# Mutating a nanobody against a Nudix hydrolase domain

The surface our nanobody covers has aromatic side chains, a strand with accessible backbone, and a scattering of charges. It belongs to a Nudix hydrolase domain-containing protein from the Bacteroidota/Chlorobiota group. Every structure and binding effect we discuss is a prediction, however plausible, and none is measured.

The target: MLSNDSIQHGYPRQTIHAAGGVVTYGQGSKQRLLIMFRRGVWDLPKGKVDPGETWAEAAIREVVEETGIAPPVICESIGLTQHQYHLDGQAIDKTTHWYWMEASLEELGQPQTEEGITELQWVSLREAHSLVGFDNLRLVLDAFGQKKWGDELITP

The starting nanobody: QVQLQESGGGLVQPGGSLRLSCAASGLTISDYIASWYRQAPGKERELVATTGENIPNPQYADSVKGRFTISRDNAKNTVSLQMNSLKPEDTAVYYCNLYHSYDDSAPEYWGQGTQVTVSS

Co-folded model of the target and the binder:
């Protein structure tokens, strides 16, 4: 706190990591993906990585916490998405690590209502692509559908 | 200090129109998903409409599709709800809600509410 600048915007940039995934059950044309309705928008399960977790561990934990299904098994890394934004004047760089995960059952689940999640659905890839409300999620779903595995930024 | 100020409510006859407005201060609405909710007496609060910078197509409850339009004005830092063809069942307190588009650990904000009454 030695700076004498009057107003600080973007002082200092903070990096946040999140993880989540495309959770599937079944194969081929019968494969279903888990989506969740959060605060007016269809979304994929994801959340912030806790200290000491790997990206994959956080992805599994966030799926379990948000949807109440049994822990899925990591199949592949899909890639990452990035966003830059401000929160309370703080500049933030957020990286989300996306995984394909396989569920043991096509469970009804238990949405985490205290986090604004009010509905869960198992849908086809085509339905998920149509329903998700965020542009970056469509990129994740495209990479999953094309089986483009990796640890790099997902691009159109 | 974050504040949401709703306005535009009132009494209107069936078939009429109202435009609700939510003016935000202390934050930039383009970083937020904006929603309108409503709550009638004795009922649970229900989602009416949702929009955001990263949401290409606004989302609506089935009960209001084709009658209500949500919009944003980033320059004025406001979110609006145009309500047409109003029905008695639209009577409720309408609330503005802002939820951060990118950070689900960020605080959620609610306005105080504005009353809409549809009655002959």

Numbering is sequential along each chain, with no antibody scheme. The binder's CDR1 and CDR2 meet the target's loop residue F134, while CDR3 lies across the target's strand residues H83, Y85 and K48 and reaches R39 in a loop. Each candidate mutates the incumbent, the best binder so far, and is compared with it.

## I33M + I55M

I33M + I55M is predicted to improve binding, and becomes the incumbent. Both methionines, in CDR1 and CDR2, keep the isoleucines' contact with target F134, and M55 also reaches target V41. Longer, flexible chains may fit this hydrophobic patch better, though we cannot divide the credit. The gain comes even though binder Y99 loses its hydrogen bond to target R39.

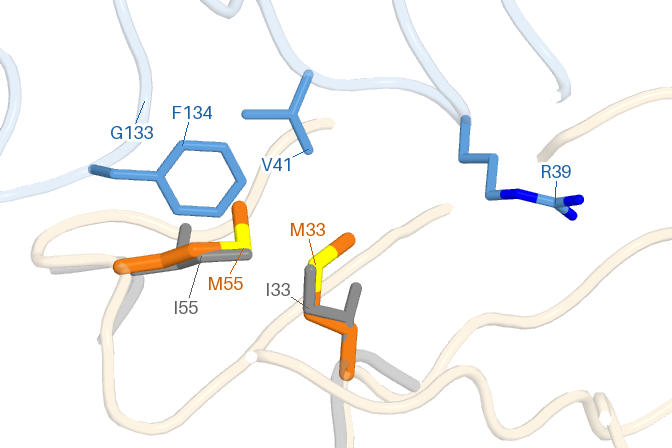
I33M + I55M near target V41 and F134, with old side chains in gray, new ones in orange and target residues in blue. Throughout, dashed lines are the polar contacts of just the one model drawn; the discussion ignores those that don't recur across predictions.

## T50P + N54A

With T50P + N54A, both in CDR2, the modelled interface deteriorates. Proline rests on target G40, in a loop that threonine only grazed. Alanine touches target D135 but loses asparagine's backbone hydrogen bond to it, along with the contact with target F134. Either mutation could be responsible.

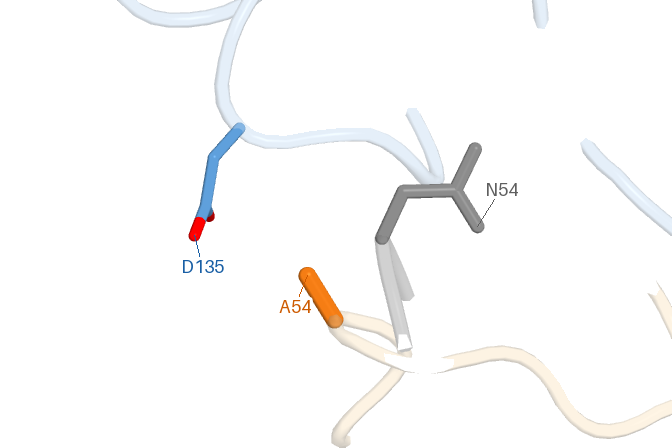
N54A beside target D135, with the old binder laid onto the new pose.

## Y102I

Y102I, in CDR3, scores far below the incumbent. Like tyrosine, isoleucine lies against target H83 and Y85 and makes a backbone hydrogen bond to target K94. With the same partners, shape may be the difference: a branched chain cannot offer those rings a flat face.

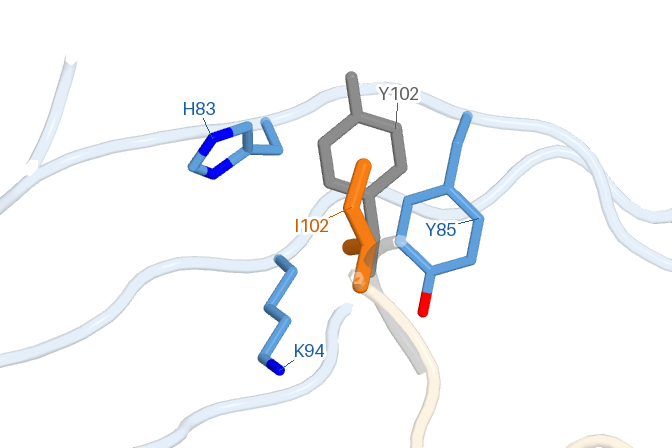
Y102I with target H83, Y85 and K94.

## D31L + Y99R

D31L + Y99R is far less likely to bind, by the model, which cannot place it reliably. In the incumbent, CDR1's D31 brushes target Y85 and H86, while CDR3's Y99 hydrogen-bonds to target R38 and leans on R39. An arginine beside those arginines could be repelled, but neither mutation is isolated.

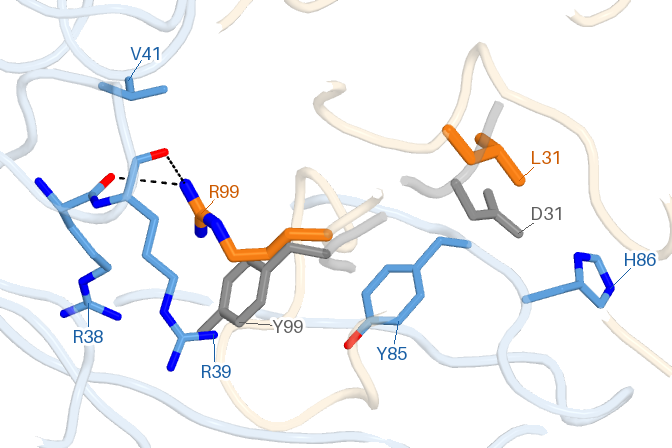
D31L + Y99R with target R38, R39, Y85 and H86.

## Y102R

Y102R is predicted to impair binding severely. Arginine keeps tyrosine's contacts with target H83, Y85 and K94, so these don't explain the drop. Perhaps a flexible, charged chain is a poor substitute for an aromatic ring here.

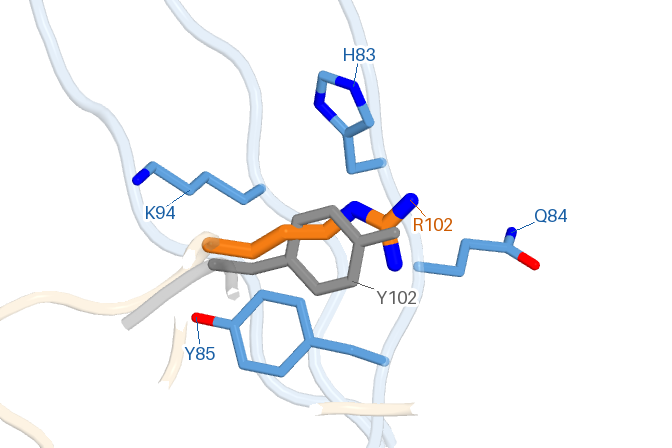
Y102R among target H83, Y85 and K94.

## D31S

D31S scores below the incumbent. Aspartate lightly touches target Y85 and H86, whereas serine only skims H86. Binder H100 also loses its hydrogen bond to that residue's backbone. The smaller side chain may give this edge of the interface less support.

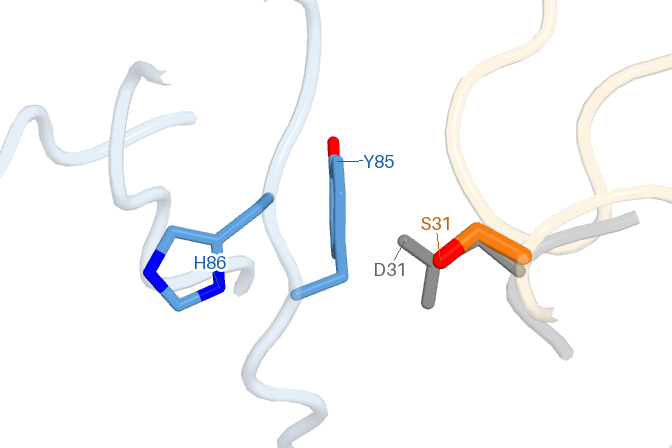
D31S beside target Y85 and H86.

## S105Q

The modelled interface deteriorates with S105Q. This CDR3 serine hydrogen-bonds to target K48, while glutamine merely rests against it. The short hydroxyl seems better placed to meet the lysine than the longer amide.

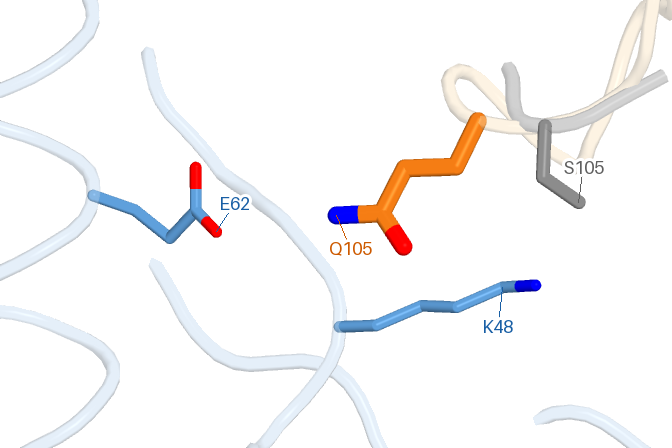
S105Q with target K48 and E62.

## Y99A + S105D

Y99A + S105D is less likely to bind, by the model. Alanine still touches target R39 but loses tyrosine's hydrogen bond to target R38. Aspartate trades serine's hydrogen bond for a salt bridge with target K48, yet also sits near the target's acidic E115. Repulsion, the missing ring, or both may outweigh that bridge.

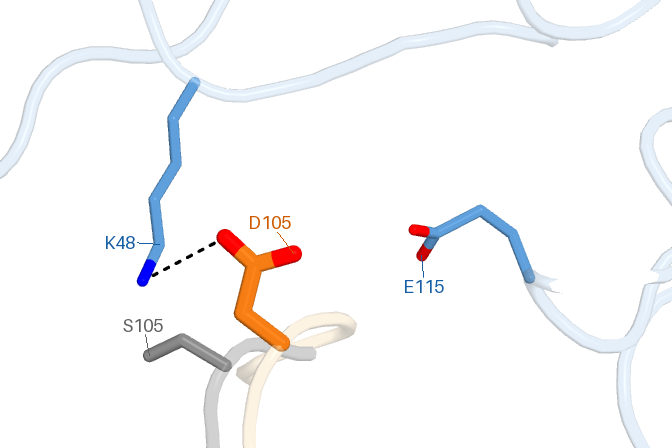
S105D with target K48 and E115.

## Y102F

Y102F is predicted to impair binding, though less than isoleucine or arginine does. Phenylalanine preserves the contacts with target H83, Y85 and K94, while binder H100 loses its hydrogen bond to target H86. The ring apparently supplies part of tyrosine's value and the hydroxyl adds something, although the contacts don't show how.

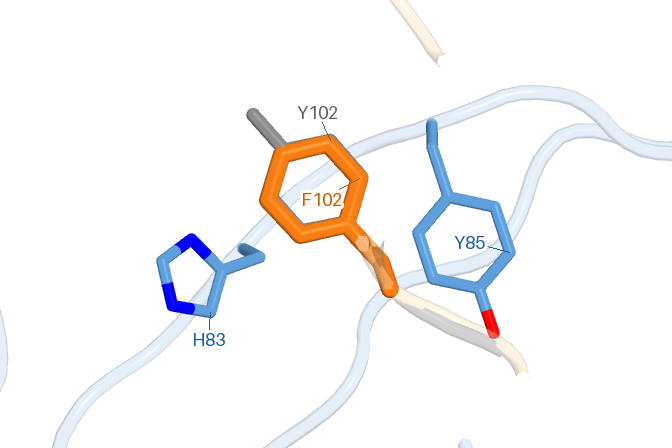
Y102F against target H83 and Y85.

## M55F + Y102P

M55F + Y102P scores far below the incumbent, and its placement is too uncertain to read contacts. Phenylalanine puts a rigid ring where methionine meets target V41 and F134. Proline removes the ring beside target H83 and Y85 and constrains the backbone that bonds to target K94. Either change might disrupt the fit.

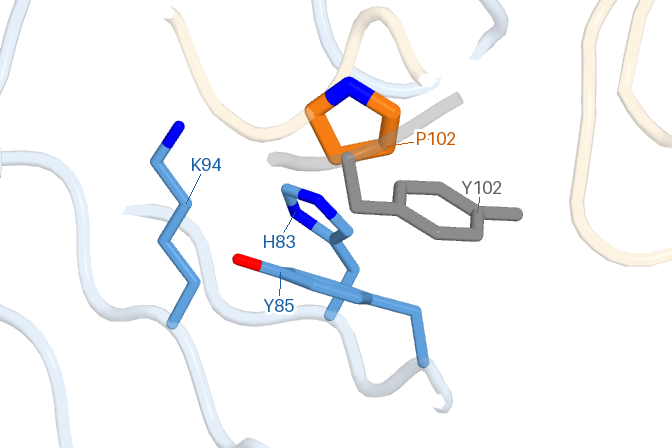
Y102P with target H83, Y85 and K94.

## N54G

With N54G the modelled interface improves, giving us a new incumbent. Glycine gives up asparagine's contact with target F134 but keeps the backbone hydrogen bond to target D135. Binder D104 also no longer sits near the like-charged target E66. Glycine may let CDR2 bend more comfortably, or simply relieve crowding.

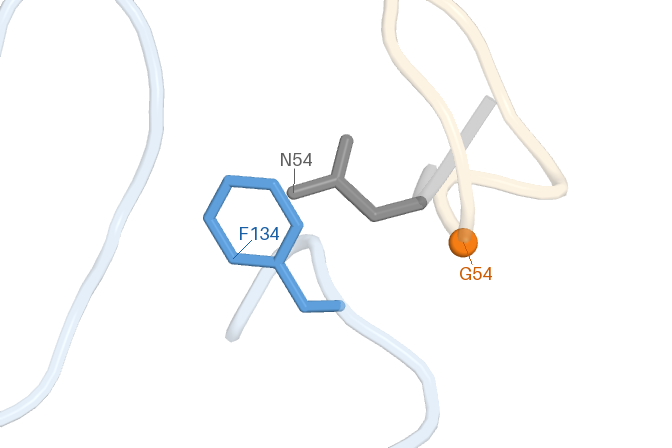
N54G beside target F134.

## G54L + Y99D

G54L + Y99D is predicted to impair binding sharply. Leucine keeps glycine's backbone bond to target D135 and adds contact with target H83 and F134. Aspartate loses tyrosine's contacts with target R38 and forms a salt bridge to target R39, while binder E108 loses its own bridge to that arginine. Crowding at 54 or competing acids could be the cause.

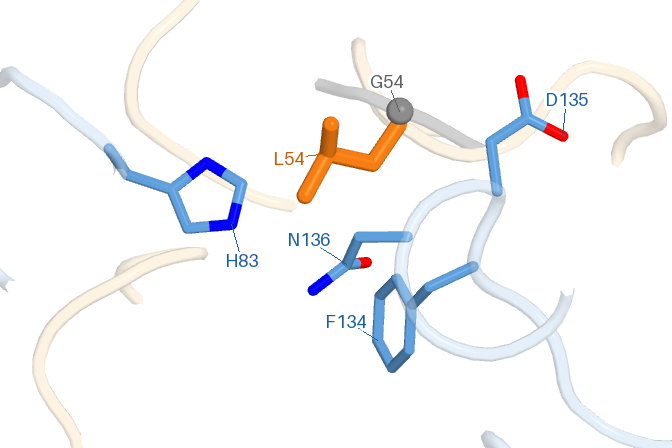
G54L with target H83, F134 and D135.

## P56I

P56I scores about level with the incumbent and is not kept. In CDR2, proline touches target D135. Isoleucine also reaches target G133, F134 and R138, and its backbone hydrogen-bonds to G133. Those additions bring no clear predicted gain, perhaps because proline's rigidity is worth as much.

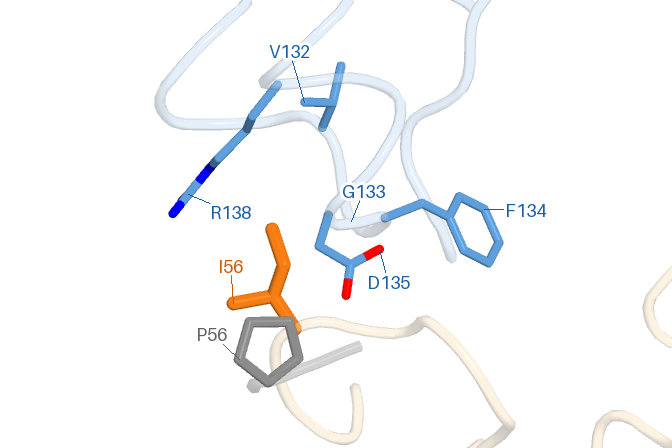
P56I with target G133, F134, D135 and R138.

## E108D

E108D is more likely to bind, by the model, and takes over as incumbent. Both acids form a salt bridge from CDR3 to target R39, and the shorter one may hold it with less freedom to give up. The contacts alone don't explain the gain, since binder Y99 and S105 lose their hydrogen bonds to target R38 and K48, respectively.

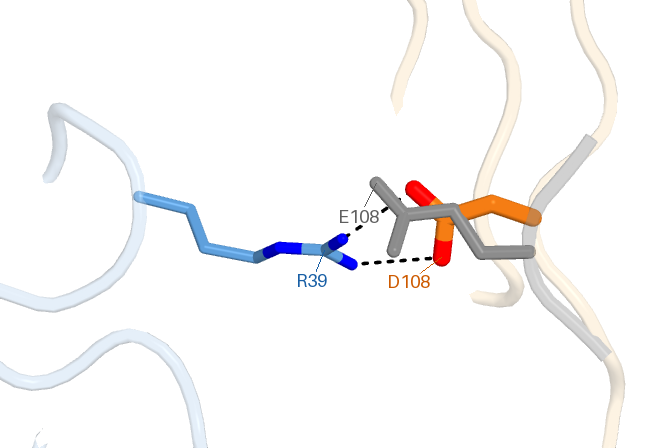
E108D beside target R39.

## G54S

The modelled interface deteriorates badly with G54S. The backbone bond to target D135 survives, and the contacts offer no explanation. That even serine costs so much suggests a tight space, or a backbone conformation that suits glycine.

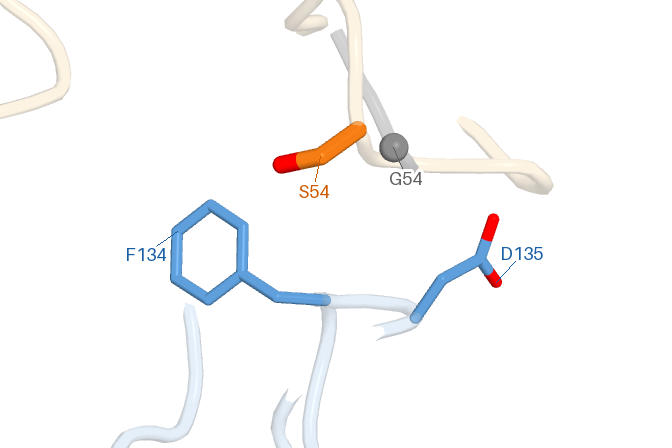
G54S near target F134 and D135.

## Y102R

Y102R, now on the incumbent carrying G54 and D108, again scores far below it. The contacts with target H83, Y85 and K94 persist as before. Seeing this in both backgrounds strengthens the inference that the position favors an aromatic ring.

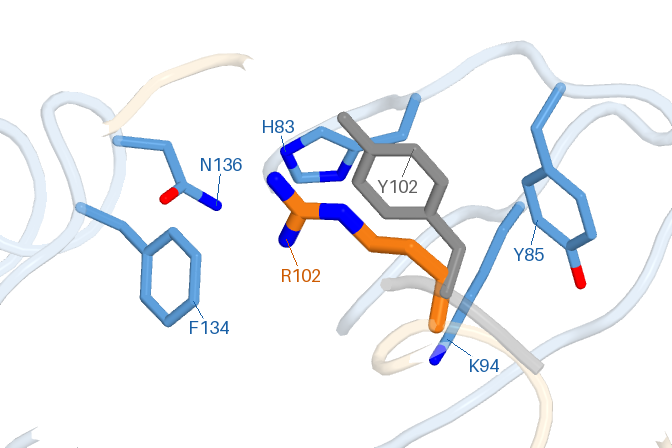
Y102R with target H83, Y85, K94 and F134.

## T50N

T50N is much less likely to bind, by the model. Threonine only skirts target R39, G40 and V41, whereas asparagine hydrogen-bonds to the backbone of R39. The new bond doesn't explain the loss; possibly the amide is costly to bury, or threonine helps shape CDR2.

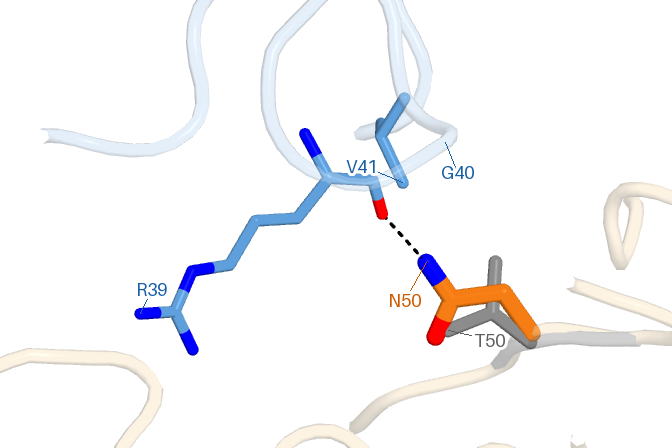
T50N beside target R39, G40 and V41.

## D31Y

D31Y leaves predicted binding essentially unchanged, so the incumbent stays. Aspartate by now touches target Y85 and hydrogen-bonds to the backbone of target H86. Tyrosine lies against both, but that bond is lost, as is binder H100's to the same backbone. Ring contact may roughly repay the polar losses.

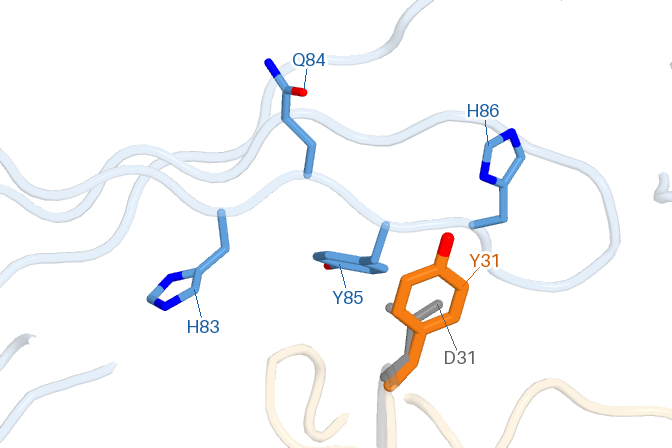
D31Y beside target Y85 and H86.

## What this target wants

The best design carries I33M + N54G + I55M + E108D. It scores far above the start, and its interface is modelled with confidence.

Its sequence: QVQLQESGGGLVQPGGSLRLSCAASGLTISDYMASWYRQAPGKERELVATTGEGMPNPQYADSVKGRFTISRDNAKNTVSLQMNSLKPEDTAVYYCNLYHSYDDSAPDYWGQGTQVTVSS

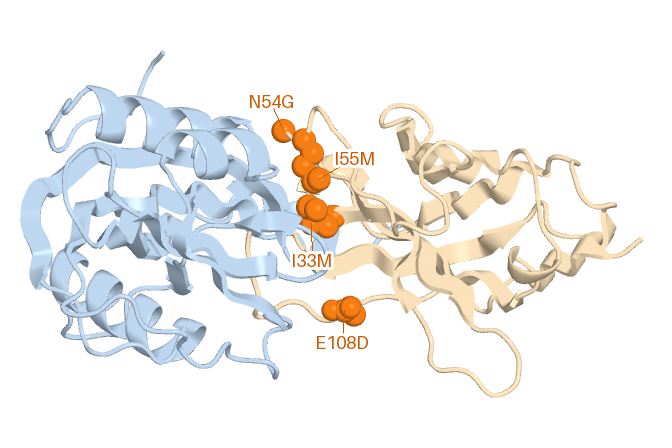
The final complex, with the target in pale blue, the binder in pale orange and the side chains that differ from the start as orange spheres.

The predictions favor flexible hydrophobic side chains over the target's F134 and V41, supplied by binder M33 and M55, which were tested as a pair. Beside them, they favor glycine at binder position 54, bonding to target D135 through the backbone.

Against target H83 and Y85 they favor tyrosine at binder position 102, and opposite target R39 a short acid at 108. Binder H100 bonds to the backbone of target H86, and binder D103 forms a salt bridge with target K48, though neither was varied. Binder positions 31 and 56 have some latitude, accepting tyrosine and isoleucine respectively.

The predictions argue against a side chain at 54, a non-aromatic residue at 102, asparagine at 50, serine at 31 and glutamine at 105. Binder Y99 is best left alone, although its replacements always came with another mutation. Throughout, they favor side chains that suit the local shape, and an added contact alone is no assurance of better predicted binding.